# A nanobody against UPF0342 protein AKL21_01710: interface review

The surface that the binder covered on UPF0342 protein AKL21_01710 was almost entirely helical. It combined nonpolar patches of methionine, leucine, phenylalanine and alanine with polar side chains, many of them glutamines. Every structure and outcome described here was computed, and none rests on a binding measurement.

Target sequence: MANIYDTANQLEREIRESQQFGDLKASFERLKENQEAHALFQEFQQLQQGLHEKMMSGEEISEEDAKKAQELAERVQKEDLINELMQKEQAFSAVVNDLNRIIMGPVHELYN

Starting nanobody sequence: QWQLVESGGGLVQAGGSLRLSCTASGFPLVAFTMGWYRQTAGNEREWVAAIGPFGGTKYADSVKGRFTISRDNAKNTVYLQMNSLKPEDTAVYYCAADRKNLPIGDGGVDYWGQGTPVTVSS

Here is the predicted structure of the unmutated complex.
Amino acid sequence: MANIYDTANQLEREIRESQQFGDLKASFERLKENQEAHALFQEFQQLQQGLHEKMMSGEEISEEDAKKAQELAERVQKEDLINELMQKEQAFSAVVNDLNRIIMGPVHELYN
Amino acid sequence: QWQLVESGGGLVQAGGSLRLSCTASGFPLVAFTMGWYRQTAGNEREWVAAIGPFGGTKYADSVKGRFTISRDNAKNTVYLQMNSLKPEDTAVYYCAADRKNLPIGDGGVDYWGQGTPVTVSS
């Protein structure tokens, strides 16, 4: 009889083969092929991480930090490759949400 | 120090409307995916809506067509316009911020507000 973790590993393999993951992977690979767009995306991720670190440490986020965030977000919004990636991320997130709802079903039934 | 503060909750008759606001202080909302969640007594928080840094929106099926999420970056505020309210929409509504562009399902929300109660009477 397969245990729960064998089933989870099979699910992980099926996720890797899904259309939504394939689309996400392909969009990320296209982004990486455009050096300027990829650098912009990395810059945005670094900004998000820096803001997070300041918030966790209690360090103040300056008006200059906020202005930089605004300017970078506007540039990100105009980059089609990043917009495509974010759309594929959202589609994949819907799959994960459905799976989580299914997995949590037994727990929800206990408390309802 | 940062915080998210919700407002606009209250008592409303079924079929009515409310507009919730969530204002951030101490950090810029523009760099985050913002969302609304709701919680009834004894239950887990349920995702309701999300809006990404680039303005893309997504909604839970239960509220699609009735609720609209929007953001005003100049005011560092996110809104949830709730129309055609039903008694089952009664909950405490929470504003949330997340660094990831995956607004649902995979690791929890980075930052939560305090919540604003909404009661929809029949």

Residues are numbered sequentially along each chain, without an antibody numbering scheme. Each candidate was compared with its parent, the best design up to that point.

## CDR1 and accompanying CDR3 positions

With p.Pro28Val, predicted binding was reduced. In the parent, this CDR1 proline lay against target Ile61, Ala66 and Ala69, but the candidate could not be placed reliably. Valine is also small and nonpolar, so the proline ring's shape or its restraint of the backbone may have mattered.

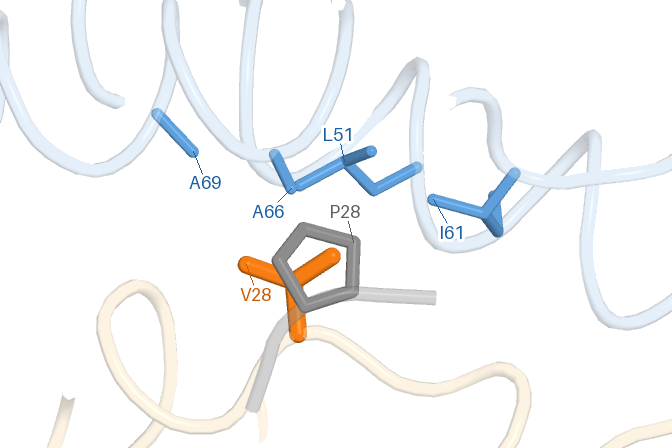
The p.Pro28Val change, with the old side chain gray, the new one orange and target Leu51, Ile61, Ala66 and Ala69 blue. These views use one predicted model apiece and draw its polar contacts as dashes; some don't hold up in repeat predictions, and the text doesn't count them.

Combining p.Gly26Ile, p.Phe27Asn and p.Leu102Gly was computed to be unfavorable. Binder Gly26 had grazed target Ile61, Phe27 had rested on target Met55, and Leu102 in CDR3 had met target Glu89. No dependable pose emerged; losing an aromatic partner for methionine was one possible cause among several.

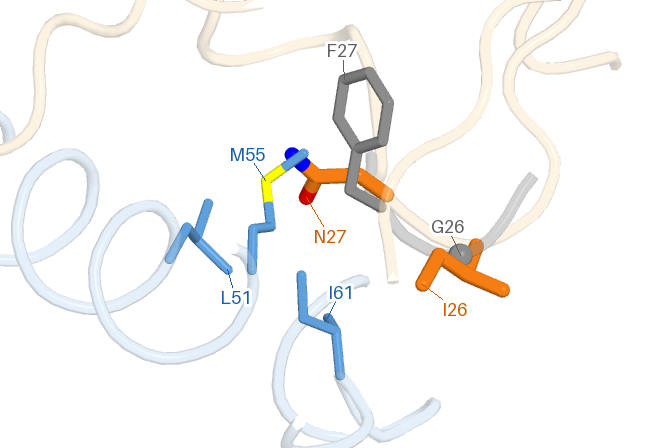
Changes p.Phe27Asn and p.Gly26Ile, overlaid on the parent's pose near target Leu51, Met55 and Ile61.

The candidate carrying p.Gly26Arg, p.Phe27Pro and p.Ile104Val gave a predicted loss, leaving the starting design as parent. It removed the ring beside target Met55 and shortened binder Ile104, which had made a backbone hydrogen bond with target Ser93. Valine could in principle keep that bond, but the placement was too uncertain to tell.

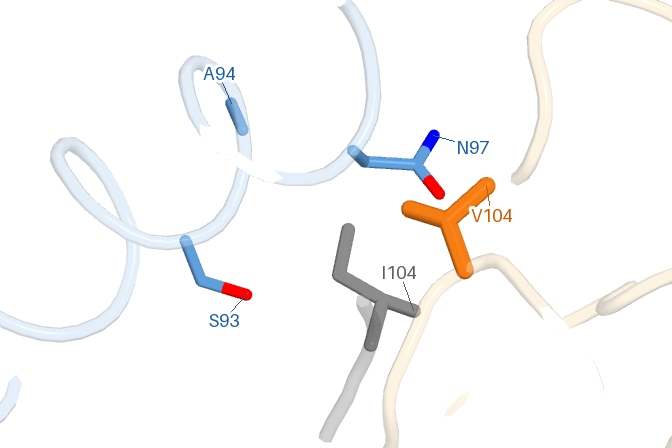
The p.Ile104Val change, overlaid on the parent's pose near target Ser93, Ala94 and Asn97.

## CDR2 and its neighboring loops

The modelled interface improved with p.Pro53Val, which was carried forward. Like proline, valine at this CDR2 position sat against target Phe44, and it added a backbone hydrogen bond with target Gln77. Replacing proline frees a backbone NH and relaxes the loop, either of which could have allowed the bond.

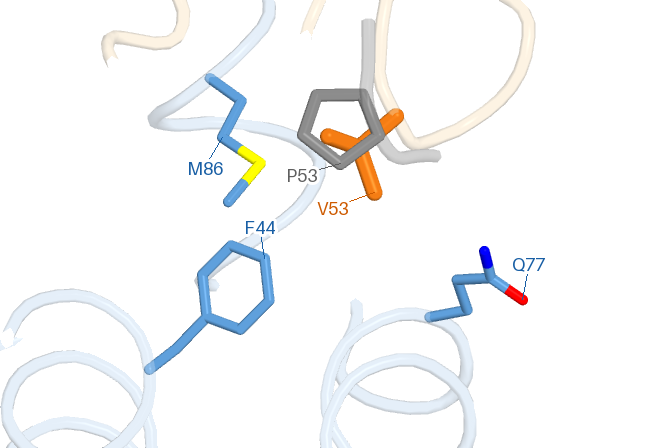
The p.Pro53Val change among target Phe44, Gln77 and Met86.

Pairing p.Phe27Pro with p.Phe54Leu produced a large predicted loss. Binder Phe27 had covered target Met55, while Phe54 in CDR2 had nestled among target Val76, Gln77, Ile82, Asn83 and Met86. Both rings went at once and no credible complex resulted, so their contributions could not be separated.

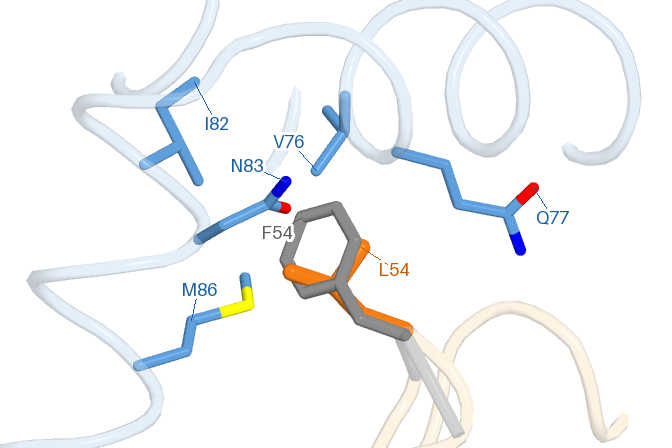
The p.Phe54Leu change beside target Val76, Gln77, Ile82, Asn83 and Met86.

After p.Asp106Pro, predicted binding was essentially unchanged, and the parent was retained. Neither aspartate nor proline at this CDR3 position touched the target consistently, which fitted the neutral result.

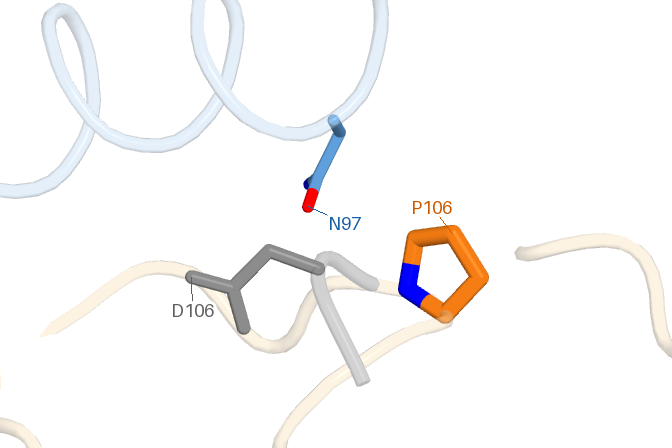
The p.Asp106Pro change near target Asn97, with the parent overlaid on the new pose.

The modelled interface deteriorated sharply with p.Val30Tyr, p.Phe54Trp and p.Tyr111Trp. Binder Val30 had fitted against target Gln70 and Ala73, and Phe54 against the patch around target Ile82. Tyr111 in CDR3 had hydrogen-bonded to target His52 and leaned on Met55. Every replacement was bulkier, suggesting crowding, although there was no reliable pose to confirm it.

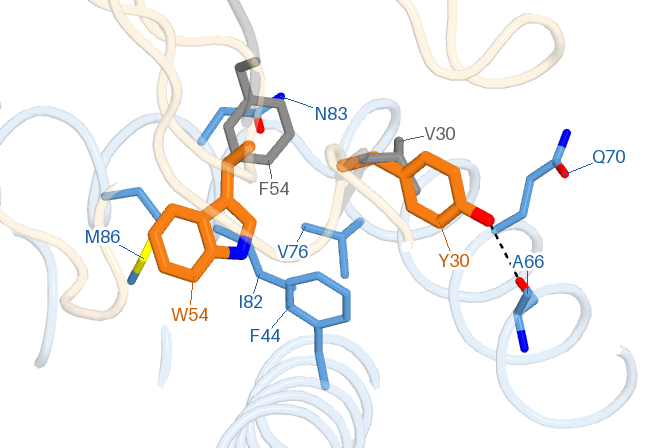
Changes p.Phe54Trp and p.Val30Tyr, with target residues including Phe44, Gln70, Ile82 and Met86.

Together, p.Phe27Tyr, p.Pro28Leu and p.Ala31Val were computed to be strongly unfavorable. In the parent's CDR1, Phe27 met target Met55 and Pro28 met target Leu51, Ala66 and Ala69. Binder Ala31 touched target Phe44 and made a backbone hydrogen bond with Gln48. This close-fitting loop may have lacked room for larger residues, but the candidate's placement remained uncertain.

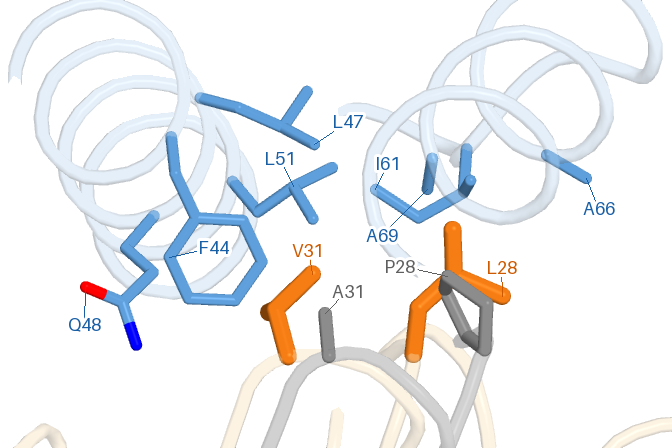
Changes p.Ala31Val and p.Pro28Leu, with target residues including Phe44, Gln48, Leu51 and Ala66.

The change p.Phe54Ala brought a predicted gain and entered the parent. Phenylalanine had spanned target Val76, Gln77, Ile82, Asn83 and Met86, whereas alanine packed only against Asn83. The smaller contact did not explain the gain; possibly the ring had fitted awkwardly in this background.

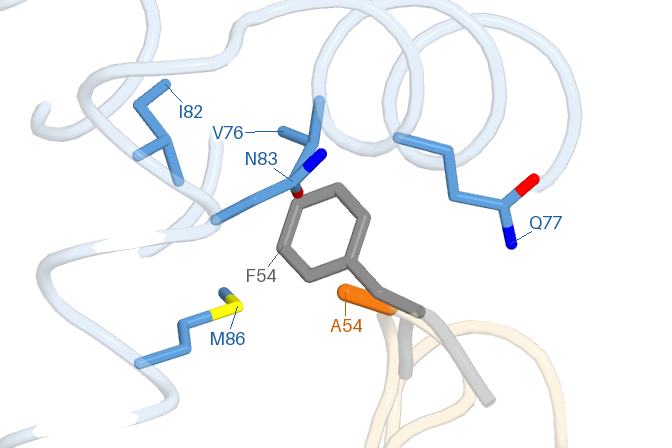
The p.Phe54Ala change facing target Val76, Gln77, Ile82, Asn83 and Met86.

## CDR3 and the loops alongside it

With p.Thr33Ser, p.Asp98Gly and p.Asp106Pro, predicted binding was greatly improved, and all three were kept. Binder positions 33 and 98 made no persistent contact before or after, while Pro106 now reached target Asn100. Elsewhere, binder Trp2 gained packing against target Met56, the binder's Gly56 made a backbone hydrogen bond with target Gln90, and binder Asn101 bonded to the backbone of target Met86.

These scattered gains suggested that the loops had settled differently. Since p.Asp106Pro alone had been neutral in an earlier parent, any benefit from it probably depended on other changes.

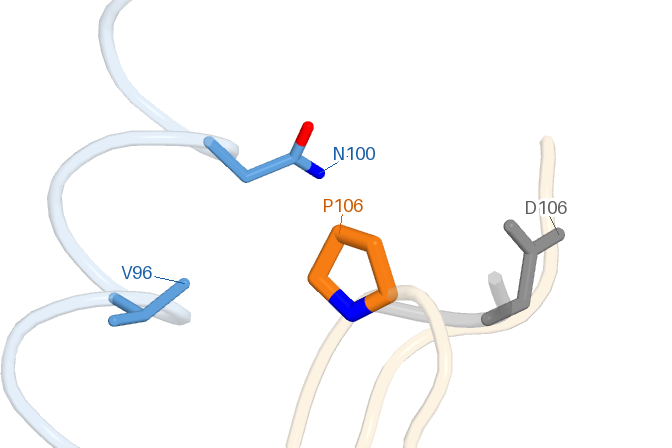
The p.Asp106Pro change near target Val96 and Asn100, with the parent overlaid on the new pose.

A large predicted loss followed p.Val30Glu, p.Leu102Phe and p.Asp110Ser. Binder position 30 still lay against target Gln70 and Ala73, position 102 still skimmed target Gln90 and Ser93, and position 110 still grazed target His52. Binder Trp2, however, lost target Met56. Placing a charged glutamate against alanine may have been costly, though the contacts explained little.

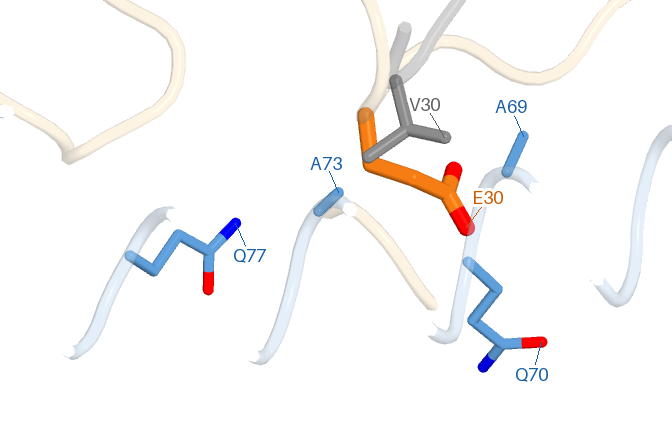
The p.Val30Glu change beside target Ala69, Gln70, Ala73 and Gln77.

The pair p.Ala54Phe and p.Gly105Arg was computed to be favorable, and this candidate became the parent. Binder Ala54 had only brushed target Gln77, Asn83 and Met86; the restored ring packed against Asn83, Met86, Gln87 and Gln90. Binder Gly105 had grazed target Asn97, while arginine found no lasting partner. Binder Lys58 gained target Ala91, and binder Val53 lost target Met86.

The ring occupied a different spot than before, which might reconcile this result with the earlier gain from alanine. Its effect was not isolated from that of the arginine.

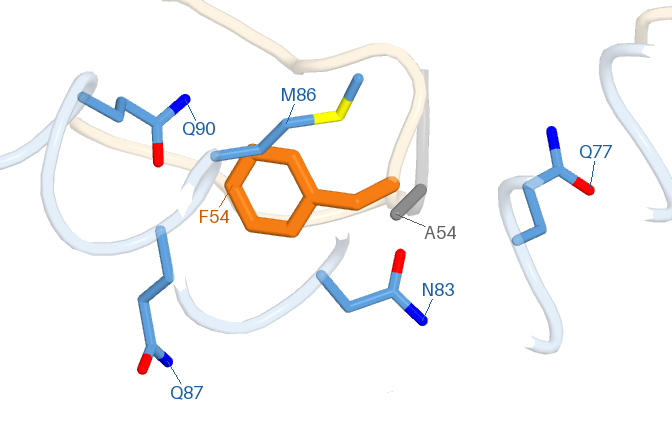
The p.Ala54Phe change among target Gln77, Asn83, Met86, Gln87 and Gln90.

## The target's His52, Met55 and Met56 patch

Predicted binding was greatly reduced by p.Tyr111Thr. The binder's tyrosine had hydrogen-bonded to target His52 and packed across His52, Met55 and Met56, whereas threonine reached only Met55. Binder Trp2 also lost target Met56, binder Asn43 lost its bond to target Asn112, and binder Phe54 shifted toward its former patch. Threonine has a hydroxyl too, but apparently lacked the reach and broad face of tyrosine.

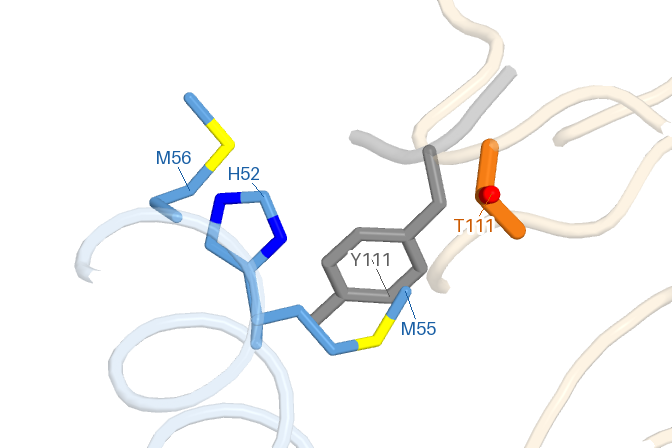
The p.Tyr111Thr change against target His52, Met55 and Met56.

Under p.Phe27Leu, p.Ala31Gly and p.Tyr111Phe, the modelled interface deteriorated markedly. Binder Leu27 kept target Met55, and Gly31 kept the backbone bond with target Gln48. Binder Phe111 retained only target Met55, losing His52 and Met56. Despite some new CDR1 packing, binder Trp2 lost its bond to the target's Met55 backbone and its Met56 contact, and binder Pro28 lost target Leu51. The missing tyrosine hydroxyl was a plausible contributor, though not tested alone.

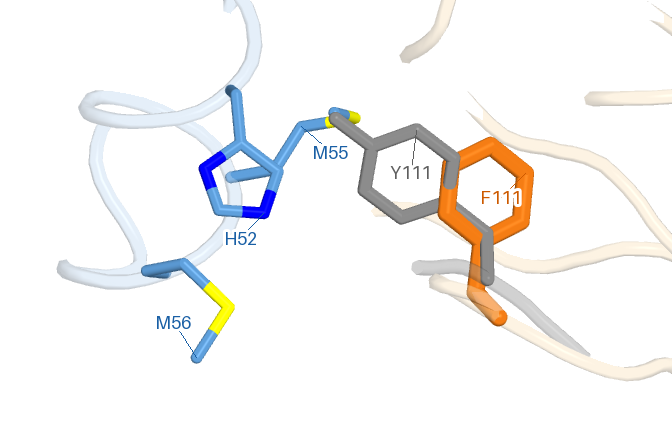
The p.Tyr111Phe change against target His52, Met55 and Met56.

## Loop contacts around the target's alanines

Introducing p.Val30Ala and p.Ala50Val led to a predicted loss. Binder Ala30 kept target Gln70 but no longer reached Ala73, while position 50 in CDR2 grazed target Gln90 either way. Binder Arg99 gained a backbone bond with target Gln48, but binder Asn43, Lys58 and Pro103 lost target Asn112, Ala91 and Asn97, respectively. Valine's branches may have filled the space at position 30 better.

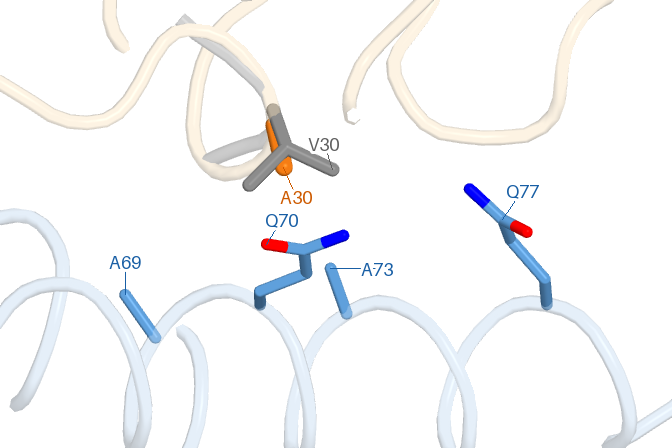
The p.Val30Ala change beside target Ala69, Gln70, Ala73 and Gln77.

The combination of p.Pro28Lys and p.Lys58Ile was computed to be highly unfavorable. Binder Pro28 had occupied the nonpolar patch of target Leu51, Ala66 and Ala69, and Lys58 in CDR2 had lain along target Gln90 and Ala91. The candidate had no trustworthy pose. A long, charged lysine seemed ill suited to the proline's site, but either change could have been responsible.

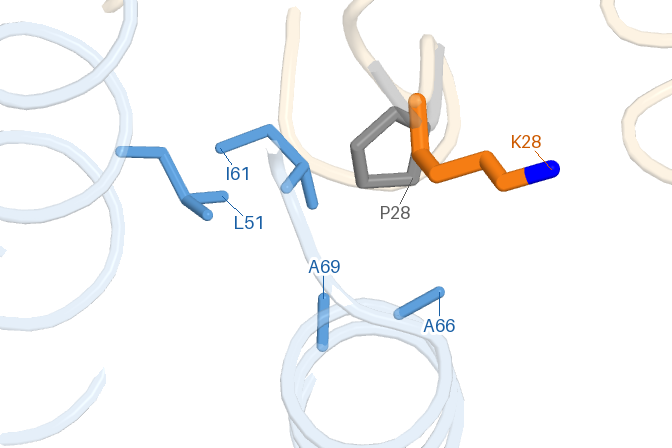
The p.Pro28Lys change facing target Leu51, Ile61, Ala66 and Ala69.

With p.Leu102Val and p.Pro103Arg, predicted binding fell steeply. Binder position 102 lost its light touch on target Gln90 and Ser93. Pro103 in CDR3 had packed along target Ser93, Ala94 and Asn97, whereas arginine offered only a backbone hydrogen bond with Asn97. Binder Arg99 gained a backbone bond with target Gln48, but binder Asn43, Gly56 and Lys58 each lost a contact. The compact proline may have helped seat the loop on this helix.

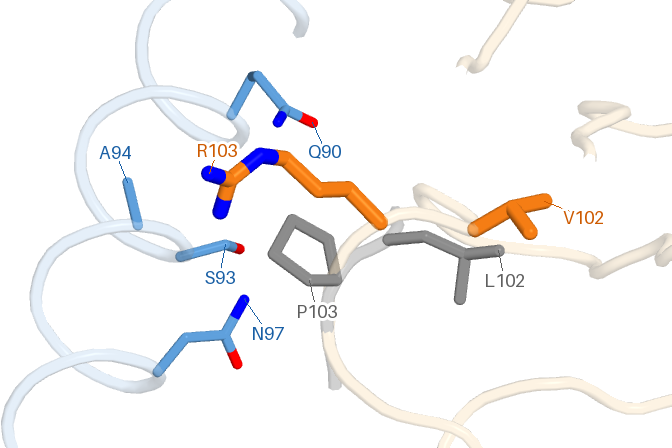
Changes p.Pro103Arg and p.Leu102Val along target Gln90, Ser93, Ala94 and Asn97.

## The whole interface

The best design was the candidate made with p.Ala54Phe and p.Gly105Arg. It differed from the start by p.Thr33Ser, p.Pro53Val, p.Asp98Gly, p.Gly105Arg and p.Asp106Pro. Its interface was modelled with confidence, and its predicted binding was greatly improved over the start.

Final nanobody sequence: QWQLVESGGGLVQAGGSLRLSCTASGFPLVAFSMGWYRQTAGNEREWVAAIGVFGGTKYADSVKGRFTISRDNAKNTVYLQMNSLKPEDTAVYYCAAGRKNLPIRPGGVDYWGQGTPVTVSS

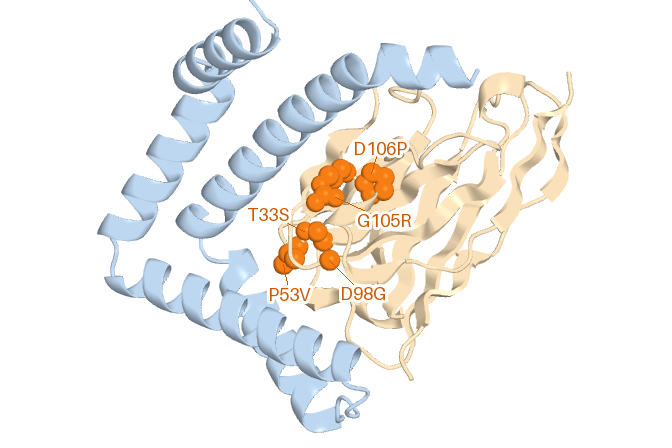
The final complex, with the target pale blue, the binder pale orange and side chains that differ from the start as orange spheres.

The predictions favored aromatic cover for the target's Met55 and Met56 patch from binder Trp2, Phe27 and Tyr111, with the tyrosine also hydrogen-bonding to target His52. Compact nonpolar residues suited the alanine-bearing helix faces: binder Pro28, Val30 and Pro103. Valine at binder position 53 combined packing on target Phe44 with a backbone bond to Gln77, while binder Ala31, Arg99 and Asn101 supplied hydrogen bonds to target Gln48, Gln49 and Glu89, respectively.

The preference at binder position 54 appeared to depend on its surroundings, and Ser33, Gly98 and Pro106 were favored only as a set. The predictions argued most directly against replacing Tyr111 or Pro28. Less directly, through combined changes, they disfavored adding bulk or charge to CDR1, shrinking Val30, and giving up Phe27 or Pro103.